The target is an Enterococcus protein containing the enhanced serine sensitivity protein SseB C-terminal domain.

Target sequence: MSIGIPREYPEFFVDKCKKIFKKETKINKAFLLQMVRKNLQKSYLLVIDSKDEDQILPYVSISNKVQKYLGKEDILDIISLNSDFGRNVTKEYNPFYEK

Starting nanobody, numbered sequentially along the chain: EVQLVESGGGLVQPGGSLRLSCAASGRTDRFSKVGWFRQAPGQEREFVALIHISFDYTDYSDSAKGRFTISRDNAKNTVYLQMNSLKPEDTGVYFCAALITREKSYVYWGQGTQVTVSS

In silico complex, binder last:
Amino acid sequence: MSIGIPREYPEFFVDKCKKIFKKETKINKAFLLQMVRKNLQKSYLLVIDSKDEDQILPYVSISNKVQKYLGKEDILDIISLNSDFGRNVTKEYNPFYEK
Amino acid sequence: EVQLVESGGGLVQPGGSLRLSCAASGRTDRFSKVGWFRQAPGQEREFVALIHISFDYTDYSDSAKGRFTISRDNAKNTVYLQMNSLKPEDTGVYFCAALITREKSYVYWGQGTQVTVSS
């Protein structure tokens, strides 16, 4: 598995996320990455720093608000920045959104 | 359709351990994450732990860190919660939850398993 900045950066998706996150007062930071698995399956990885400690219900709400700005075949995974994995995959990148 | 069945709850003394299991059946190929939540009577359901099905991502509530470990066995479609150093405050019904993410994101919930920590 490899993880990095998307080769084809989804600018309009990111612009929509910025607008939505501005209204969501609990989101502090967001990063957009892309995962490519060994079978060449790709997914976007949205890494969020949020004040909420619940990592399922808020992410379902976020996903349902933003998934429509990706293609129908695009897969979106959302994870917490406040995890070992989230910190490690974002350490060399800048957030696209910061409060 | 998807079903989640929790097991492994019971009565245990403070300081004891339990291992919860969440067995999934049906169309499990679309799960992205599985988590554990708990609810004490008269309280809101609270997050305990979360694991991603396909990569090394786990997360824990502050109360679970250092005491609980979430793990998975994809061949059995089962997620586990190992709970050590249990306290009376851990008492509640423990629910397994599976997140589906494709066109629409939503959560399937199990029916829960009771954990009681009492002398």
């Amino acid at each position: 598995m490899s993880i990095g900045i998307p080769r084809e950066y989804p600018e309009f998706f990111v612009d929509k996320c910025k607008k939505i996150f501005k209204k969501e007062t609990k989101i502090n930071k967001a990063f957009l990455l892309q995962m490519v698995r060994k079978n060449l399956q790709k997914s976007y990885l949205l890494v969020i720093d949020s004040k909420d400690e619940d990592q399922i219900l808020p992410y379902v709400s976020i996903s349902n608000k933003v998934q429509k700005y990706l293609g129908k075949e695009d897969i979106l995974d959302i994870i917490s920045l406040n995890s070992d994995f989230g910190r490690n995959v974002t350490k060399e990148y800048n957030p696209f959104y910061e409060k | 359709e998807v079903q989640l069945v929790e097991s492994g709850g019971g009565l245990v003394q403070p300081g004891g351990s339990l291992r919860l299991s969440c067995a999934a059946s049906g169309r499990t190929d679309r799960f992205s994450k599985v988590g554990w939540f708990r609810q004490a009577p008269g309280q809101e359901r609270e997050f305990v732990a979360l694991i991603h099905i396909s990569f090394d991502y786990t997360d824990y509530s502050d109360s679970a860190k250092g005491r609980f470990t979430i793990s998975r066995d994809n061949a059995k479609n089962t997620v586990y919660l190992q709970m050590n150093s249990l306290k009376p405050e851990d008492t509640g019904v423990y629910f397994c939850a599976a997140l589906i993410t494709r066109e629409k994101s939503y959560v399937y919930w199990g029916q829960g398993t009771q954990v009681t920590v009492s002398s």

All structures and outcomes here come from computation, not from experiment.

## Variant 1

Q: In CDR2, binder Y57 rests against target I79, S83 and F85 and hydrogen-bonds to the S80 backbone. Binder T58 and Y106 only graze target S83 and V60, respectively. What does Y57V/T58R/Y106K do?

A: Predicted affinity decreases. V57 reaches only target F85, while R58 and K106 add no firm contact, and binder H52 loses its hydrogen bond to target D77. Valine is probably too short to replace the tyrosine ring, though all three substitutions may contribute.

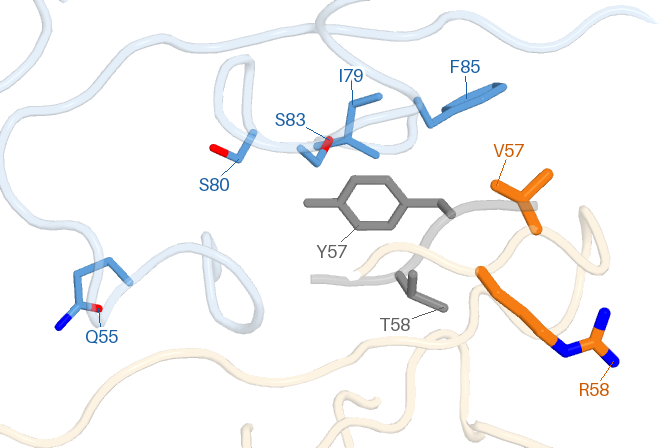
Y57V/T58R near target I79, S83 and F85, with old side chains gray, new ones orange and target residues blue. The close-ups each come from a single predicted structure, whose polar contacts are dashed; the text counts only contacts that most of the models share.

## Variant 2

Q: Binder L50 and V107 make hydrophobic contacts with target I56 and V60, respectively, and Y57 covers the patch around target F85. How does L50T/Y57L/V107Y fare?

A: It is a far poorer predicted binder. Its placement on the target is too uncertain to assign contacts. Reshaping three interface residues at once may disrupt the fit.

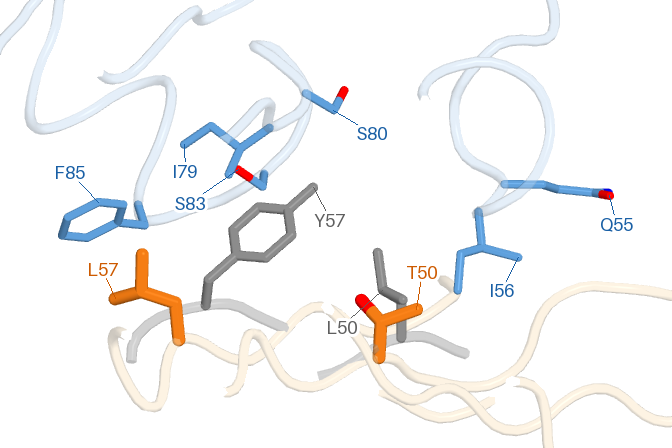
L50T/Y57L beside target I56, I79 and F85.

## Variant 3

Q: Y57F/V107A removes the hydroxyl from the ring beside target S80 and F85, and shortens the side chain touching target V60. What follows?

A: Predicted affinity decreases. No reliable bound structure emerges, so contacts cannot tell us which substitution matters.

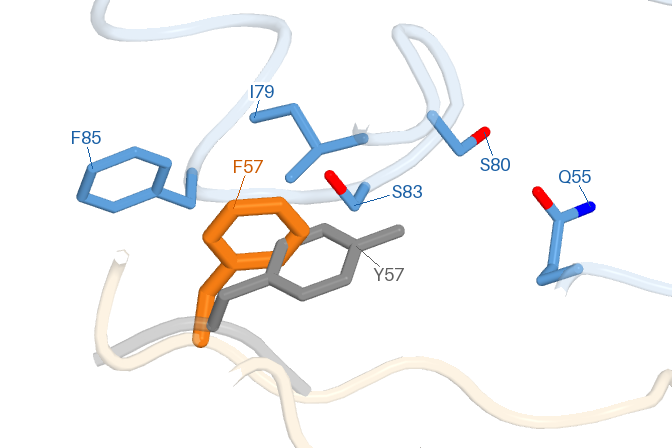
Y57F, overlaid on the parent's pose, near target S80, S83 and F85.

## Variant 4

Q: Binder G35 and Y106 lightly brush target I56 and V60, respectively, while Y57 lies against target I79, S83 and F85. What about G35E/Y57K/Y106W?

A: The result is a much poorer predicted binder, with no dependable binding geometry. Placing charges beside hydrophobic target residues is one plausible cost.

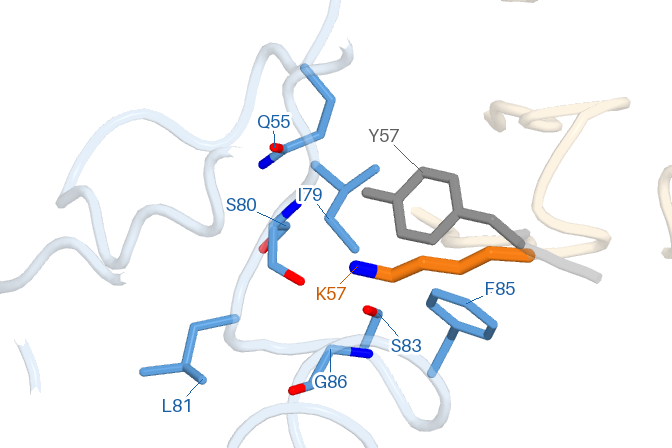
Y57K, overlaid on the parent's pose, near target I79, S83 and F85.

## Variant 5

Q: Binder D59 skims target Q55, S80 and N82. In CDR3, A97 just reaches target I56, and Y106 target V60. What is the effect of D59E/A97L/Y106F?

A: Predicted affinity decreases, and the starting design remains the parent. The modelled complex is too uncertain to show why.

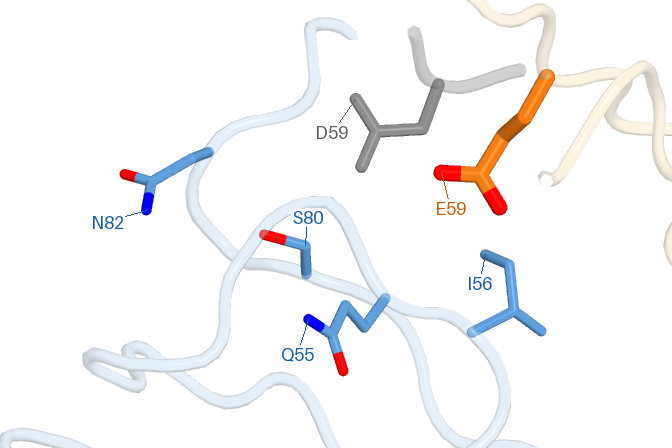
D59E near target Q55, S80 and N82.

## Variant 6

Q: Binder G35 in CDR1 hardly reaches target I56, S54 in CDR2 hydrogen-bonds to target R37, and L99 in CDR3 touches target V60. How does G35Y/S54R/L99M compare?

A: It is a far better predicted binder and becomes the parent. Y35 lies against target Q55 and I56 and hydrogen-bonds to the Q55 backbone. R54 forms a salt bridge with target D77, touches target I75 and bonds to target R37 through its own backbone. M99 spreads across target I56, Y59 and V60.

Binder F55 also gains target L45, and binder W109 gains target I56, although binder L50, H52 and Y57 give up some contacts. Filling space and pairing charges probably explain the gain, but this variant cannot divide the credit.

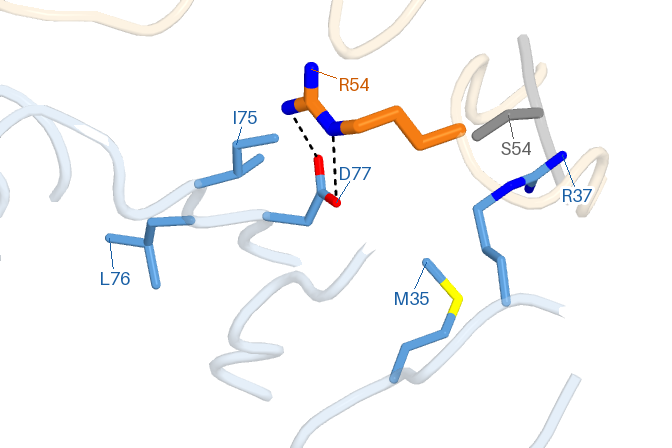
S54R among target R37, I75 and D77.

## Variant 7

Q: Binder S32 and K104 have only glancing contact with target D77 and N64, respectively, and Y57 now leans on target F85. What does S32R/Y57F/K104R do?

A: Predicted affinity decreases. Yet R32 forms a salt bridge with target D77, F57 meets target S83 and F85, and R104 lies along target N64. These added contacts do not explain the outcome.

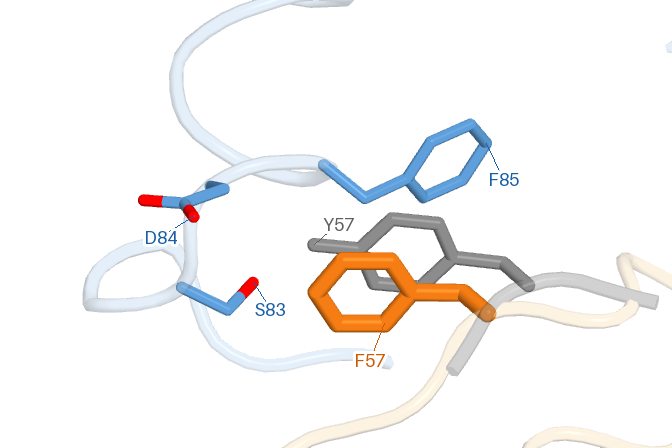
Y57F beside target S83, D84 and F85.

## Variant 8

Q: In this parent, V107 of CDR3 sits against target I56. What happens with V107A alone?

A: The variant is a poorer predicted binder. A107 still touches target I56, but a single methyl group probably buries less of that hydrophobic surface than valine does.

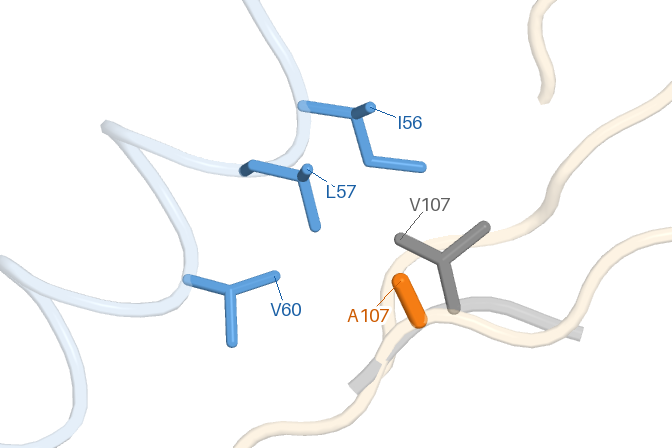
V107A near target I56, L57 and V60.

## Variant 9

Q: Binder Y35 engages target Q55 and I56. Binder L50 only grazes target Q55, and T101 skims target S63 and L76. How does Y35S/L50R/T101K fare?

A: Predicted affinity decreases sharply, and the binder has no trustworthy placement. Losing the tyrosine ring is a likely cause, though two long, charged side chains could also interfere.

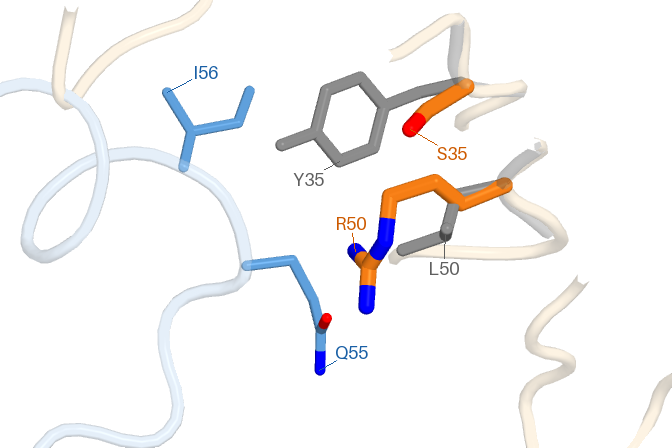
Y35S/L50R, overlaid on the parent's pose, beside target Q55 and I56.

## Variant 10

Q: Binder S32 in CDR1 lies just within reach of target D77. What does S32R do by itself?

A: It gives a far poorer predicted binder. R32 only brushes target I75, L76 and D77, and binder F55 loses target L45. Because binder R54 already pairs with that aspartate in the parent, a second arginine may crowd the site. This would also fit variant 7, where R32 makes the salt bridge without an overall benefit.

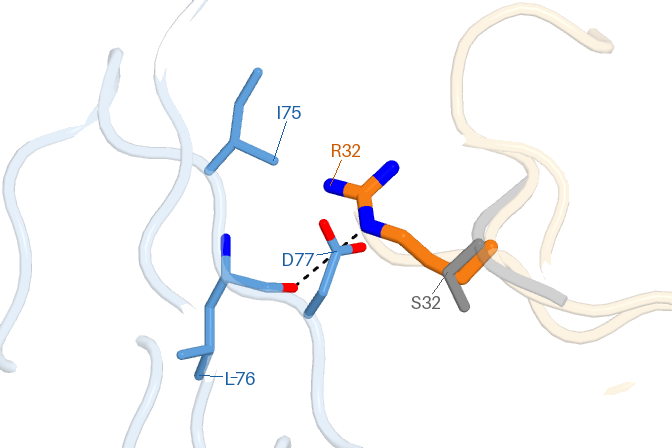
S32R near target I75, L76 and D77.

## Variant 11

Q: Binder F55 contacts target M1, M35, L45, D77 and F85. Binder S105 hydrogen-bonds to target S63 and, through its backbone, to target N64. What comes of F55L/S105T?

A: Predicted affinity increases, and both substitutions are carried forward. L55 sits among target M35, L45, I79 and F85, a wholly hydrophobic set that may suit leucine's shape. T105 keeps both hydrogen bonds and adds contact with target V60, plausibly through its extra methyl group, while binder M99 loses that contact. Either substitution, or both, could be responsible.

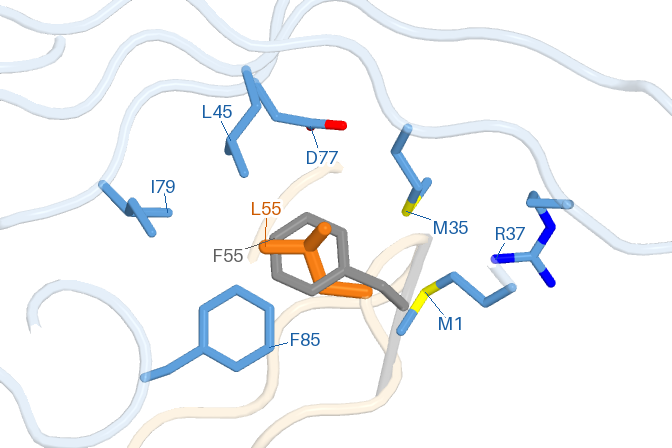
F55L among target M35, L45, I79 and F85.

## Variant 12

Q: Binder R54 pairs with target D77 and contacts target R37 and I75, while L55 occupies the hydrophobic patch around target L45. What about R54W/L55S?

A: This is a much poorer predicted binder, and it shifts on the target. W54 lies against target R37, Q41, K42, S43 and I75, and S55 retains only target F85. Binder Y35 and F47 let go of target Q55. New salt bridges from binder R30 and K33 to target E73 and D77 apparently cannot replace what is lost.

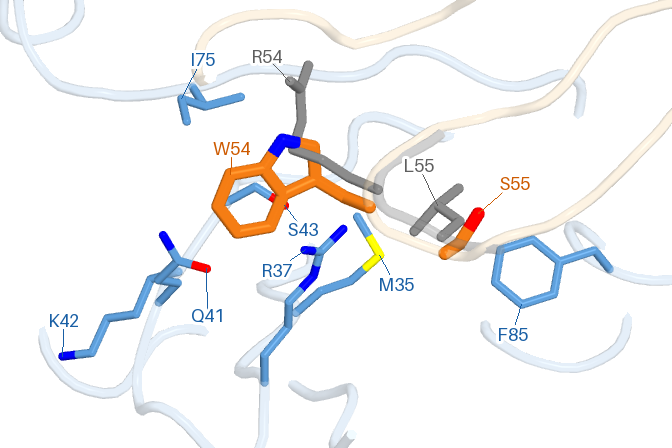
R54W/L55S near target R37, Q41, I75 and F85.

## Variant 13

Q: R54F puts an aromatic ring in place of the arginine that meets target R37, I75 and D77, leaving binder L55 as it is. What is the result?

A: Predicted affinity decreases steeply. F54 rests against target R37 but cannot form a salt bridge. Binder S32 and H52 now hydrogen-bond to target D77, which suggests that neutral partners there do not make up for the arginine.

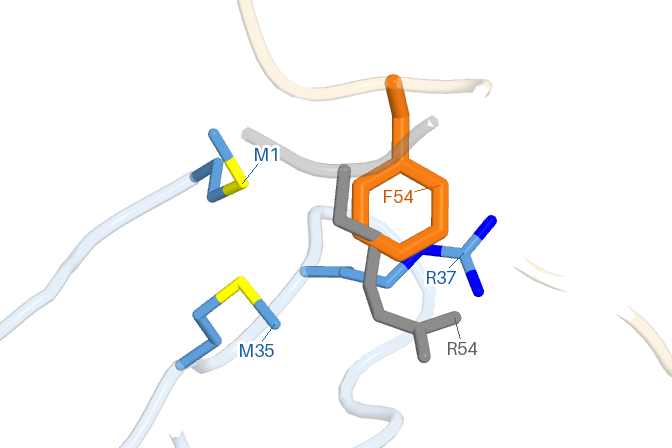
R54F near target M1, M35 and R37, with the parent overlaid on the variant's pose.

## Variant 14

Q: Binder L50 in CDR2 has only marginal contact with target Q55. What does L50I do?

A: The variant is a better predicted binder and becomes the parent. I50 has no consistent target contact, so contacts do not explain the gain. Its branching closer to the backbone might help support neighbouring binder residues.

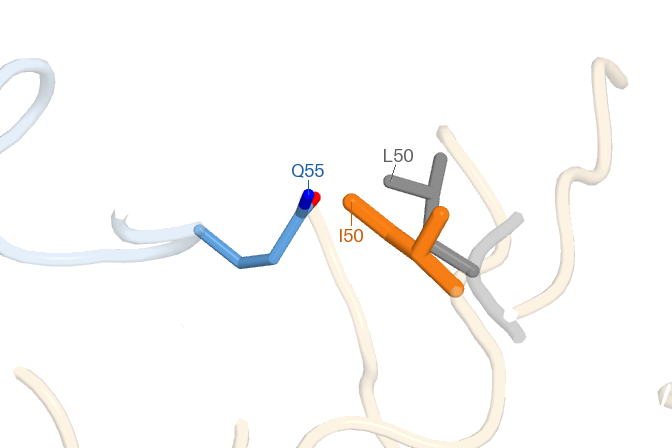
L50I near target Q55.

## Variant 15

Q: Binder R54 still contacts target R37 and I75 and pairs with target D77. How does R54Q, with its polar, neutral side chain, compare?

A: There is a large decrease in predicted affinity. Q54 merely grazes target M1, R37 and Q41, although binder K33 picks up a salt bridge with target D77. As with the aromatic replacements, losing arginine's combination of reach and charge is the likely cost.

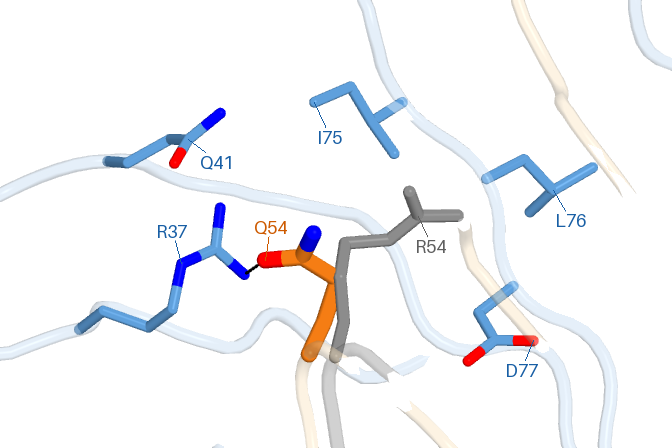
R54Q near target R37, Q41, I75 and D77.

## Variant 16

Q: Binder Y35 engages target Q55 and I56, T105 touches target V60 and hydrogen-bonds to target S63 and N64, and V107 meets target I56. What follows from Y35W/T105I/V107I?

A: It is a far poorer predicted binder. W35 keeps the tyrosine's contacts and adds target Y59, and I107 adds target V60. However, I105 has no hydroxyl to bond with target S63, and binder M99 loses target I56. The missing hydrogen bond or crowding by larger side chains may outweigh the additions.

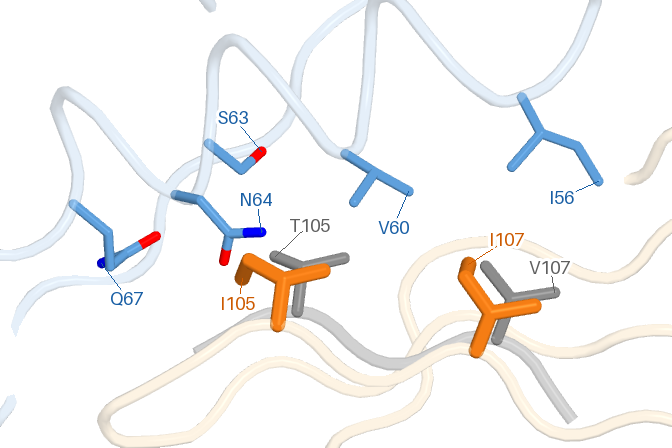
T105I/V107I along target I56, V60, S63 and N64.

## Variant 17

Q: Binder Y35 lies against target Q55 and I56, Y57 against target S83 and F85, and R102 just reaches target Q67. How does Y35S/Y57G/R102L fare?

A: Predicted affinity decreases greatly, and no reliable complex emerges. Removing two aromatic rings probably strips away too much contact surface.

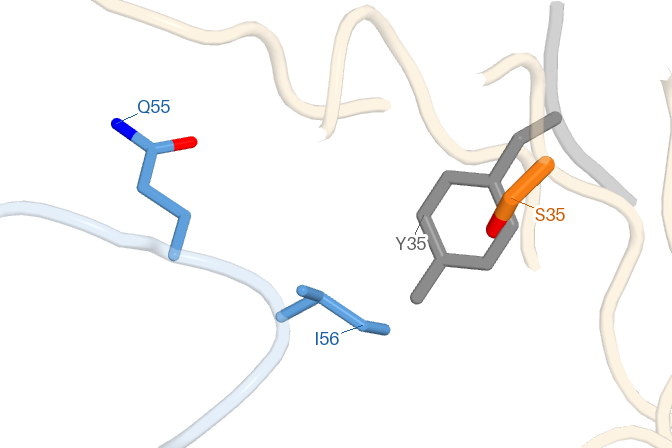
Y35S beside target Q55 and I56.

## What this target wants

The best design is variant 14, which carries G35Y/L50I/S54R/F55L/L99M/S105T. It is a far better predicted binder than the starting nanobody, and its interface is modelled with confidence.

Final sequence: EVQLVESGGGLVQPGGSLRLSCAASGRTDRFSKVYWFRQAPGQEREFVAIIHIRLDYTDYSDSAKGRFTISRDNAKNTVYLQMNSLKPEDTGVYFCAAMITREKTYVYWGQGTQVTVSS

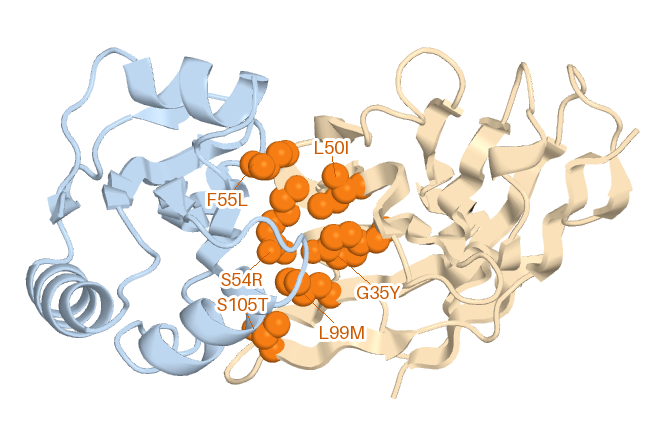
The final complex, with the target pale blue, the binder pale orange and side chains that differ from the start as orange spheres.

Most clearly, the predictions favor arginine at binder position 54, paired with target D77. Phenylalanine or glutamine there is enough to reduce predicted affinity greatly. Nearby, they favor a hydrophobic residue at binder position 55, with leucine fitting among target M35, L45, I79 and F85. They also favor keeping binder Y57 against target S83 and F85, although its replacements all come with other substitutions. Binder K33, never varied, hydrogen-bonds to the backbone of target I78.

Around target Q55, I56 and Y59, the predictions favor aromatic and hydrophobic cover from binder Y35, M99 and V107, supported by framework F37, F47 and W109. At binder position 105, they favor a small hydroxyl-bearing side chain, with threonine reaching both target V60 and S63. The support for binder Y35, L55, M99 and T105 comes from combined substitutions, whereas I50 helps on its own, perhaps indirectly.

The predictions disfavor a second arginine near target D77 at binder position 32, shrinking V107 to alanine, and combinations that cut binder positions 35, 55 or 57 down to small residues. Extra bulk or additional contacts do not by themselves make a better predicted binder.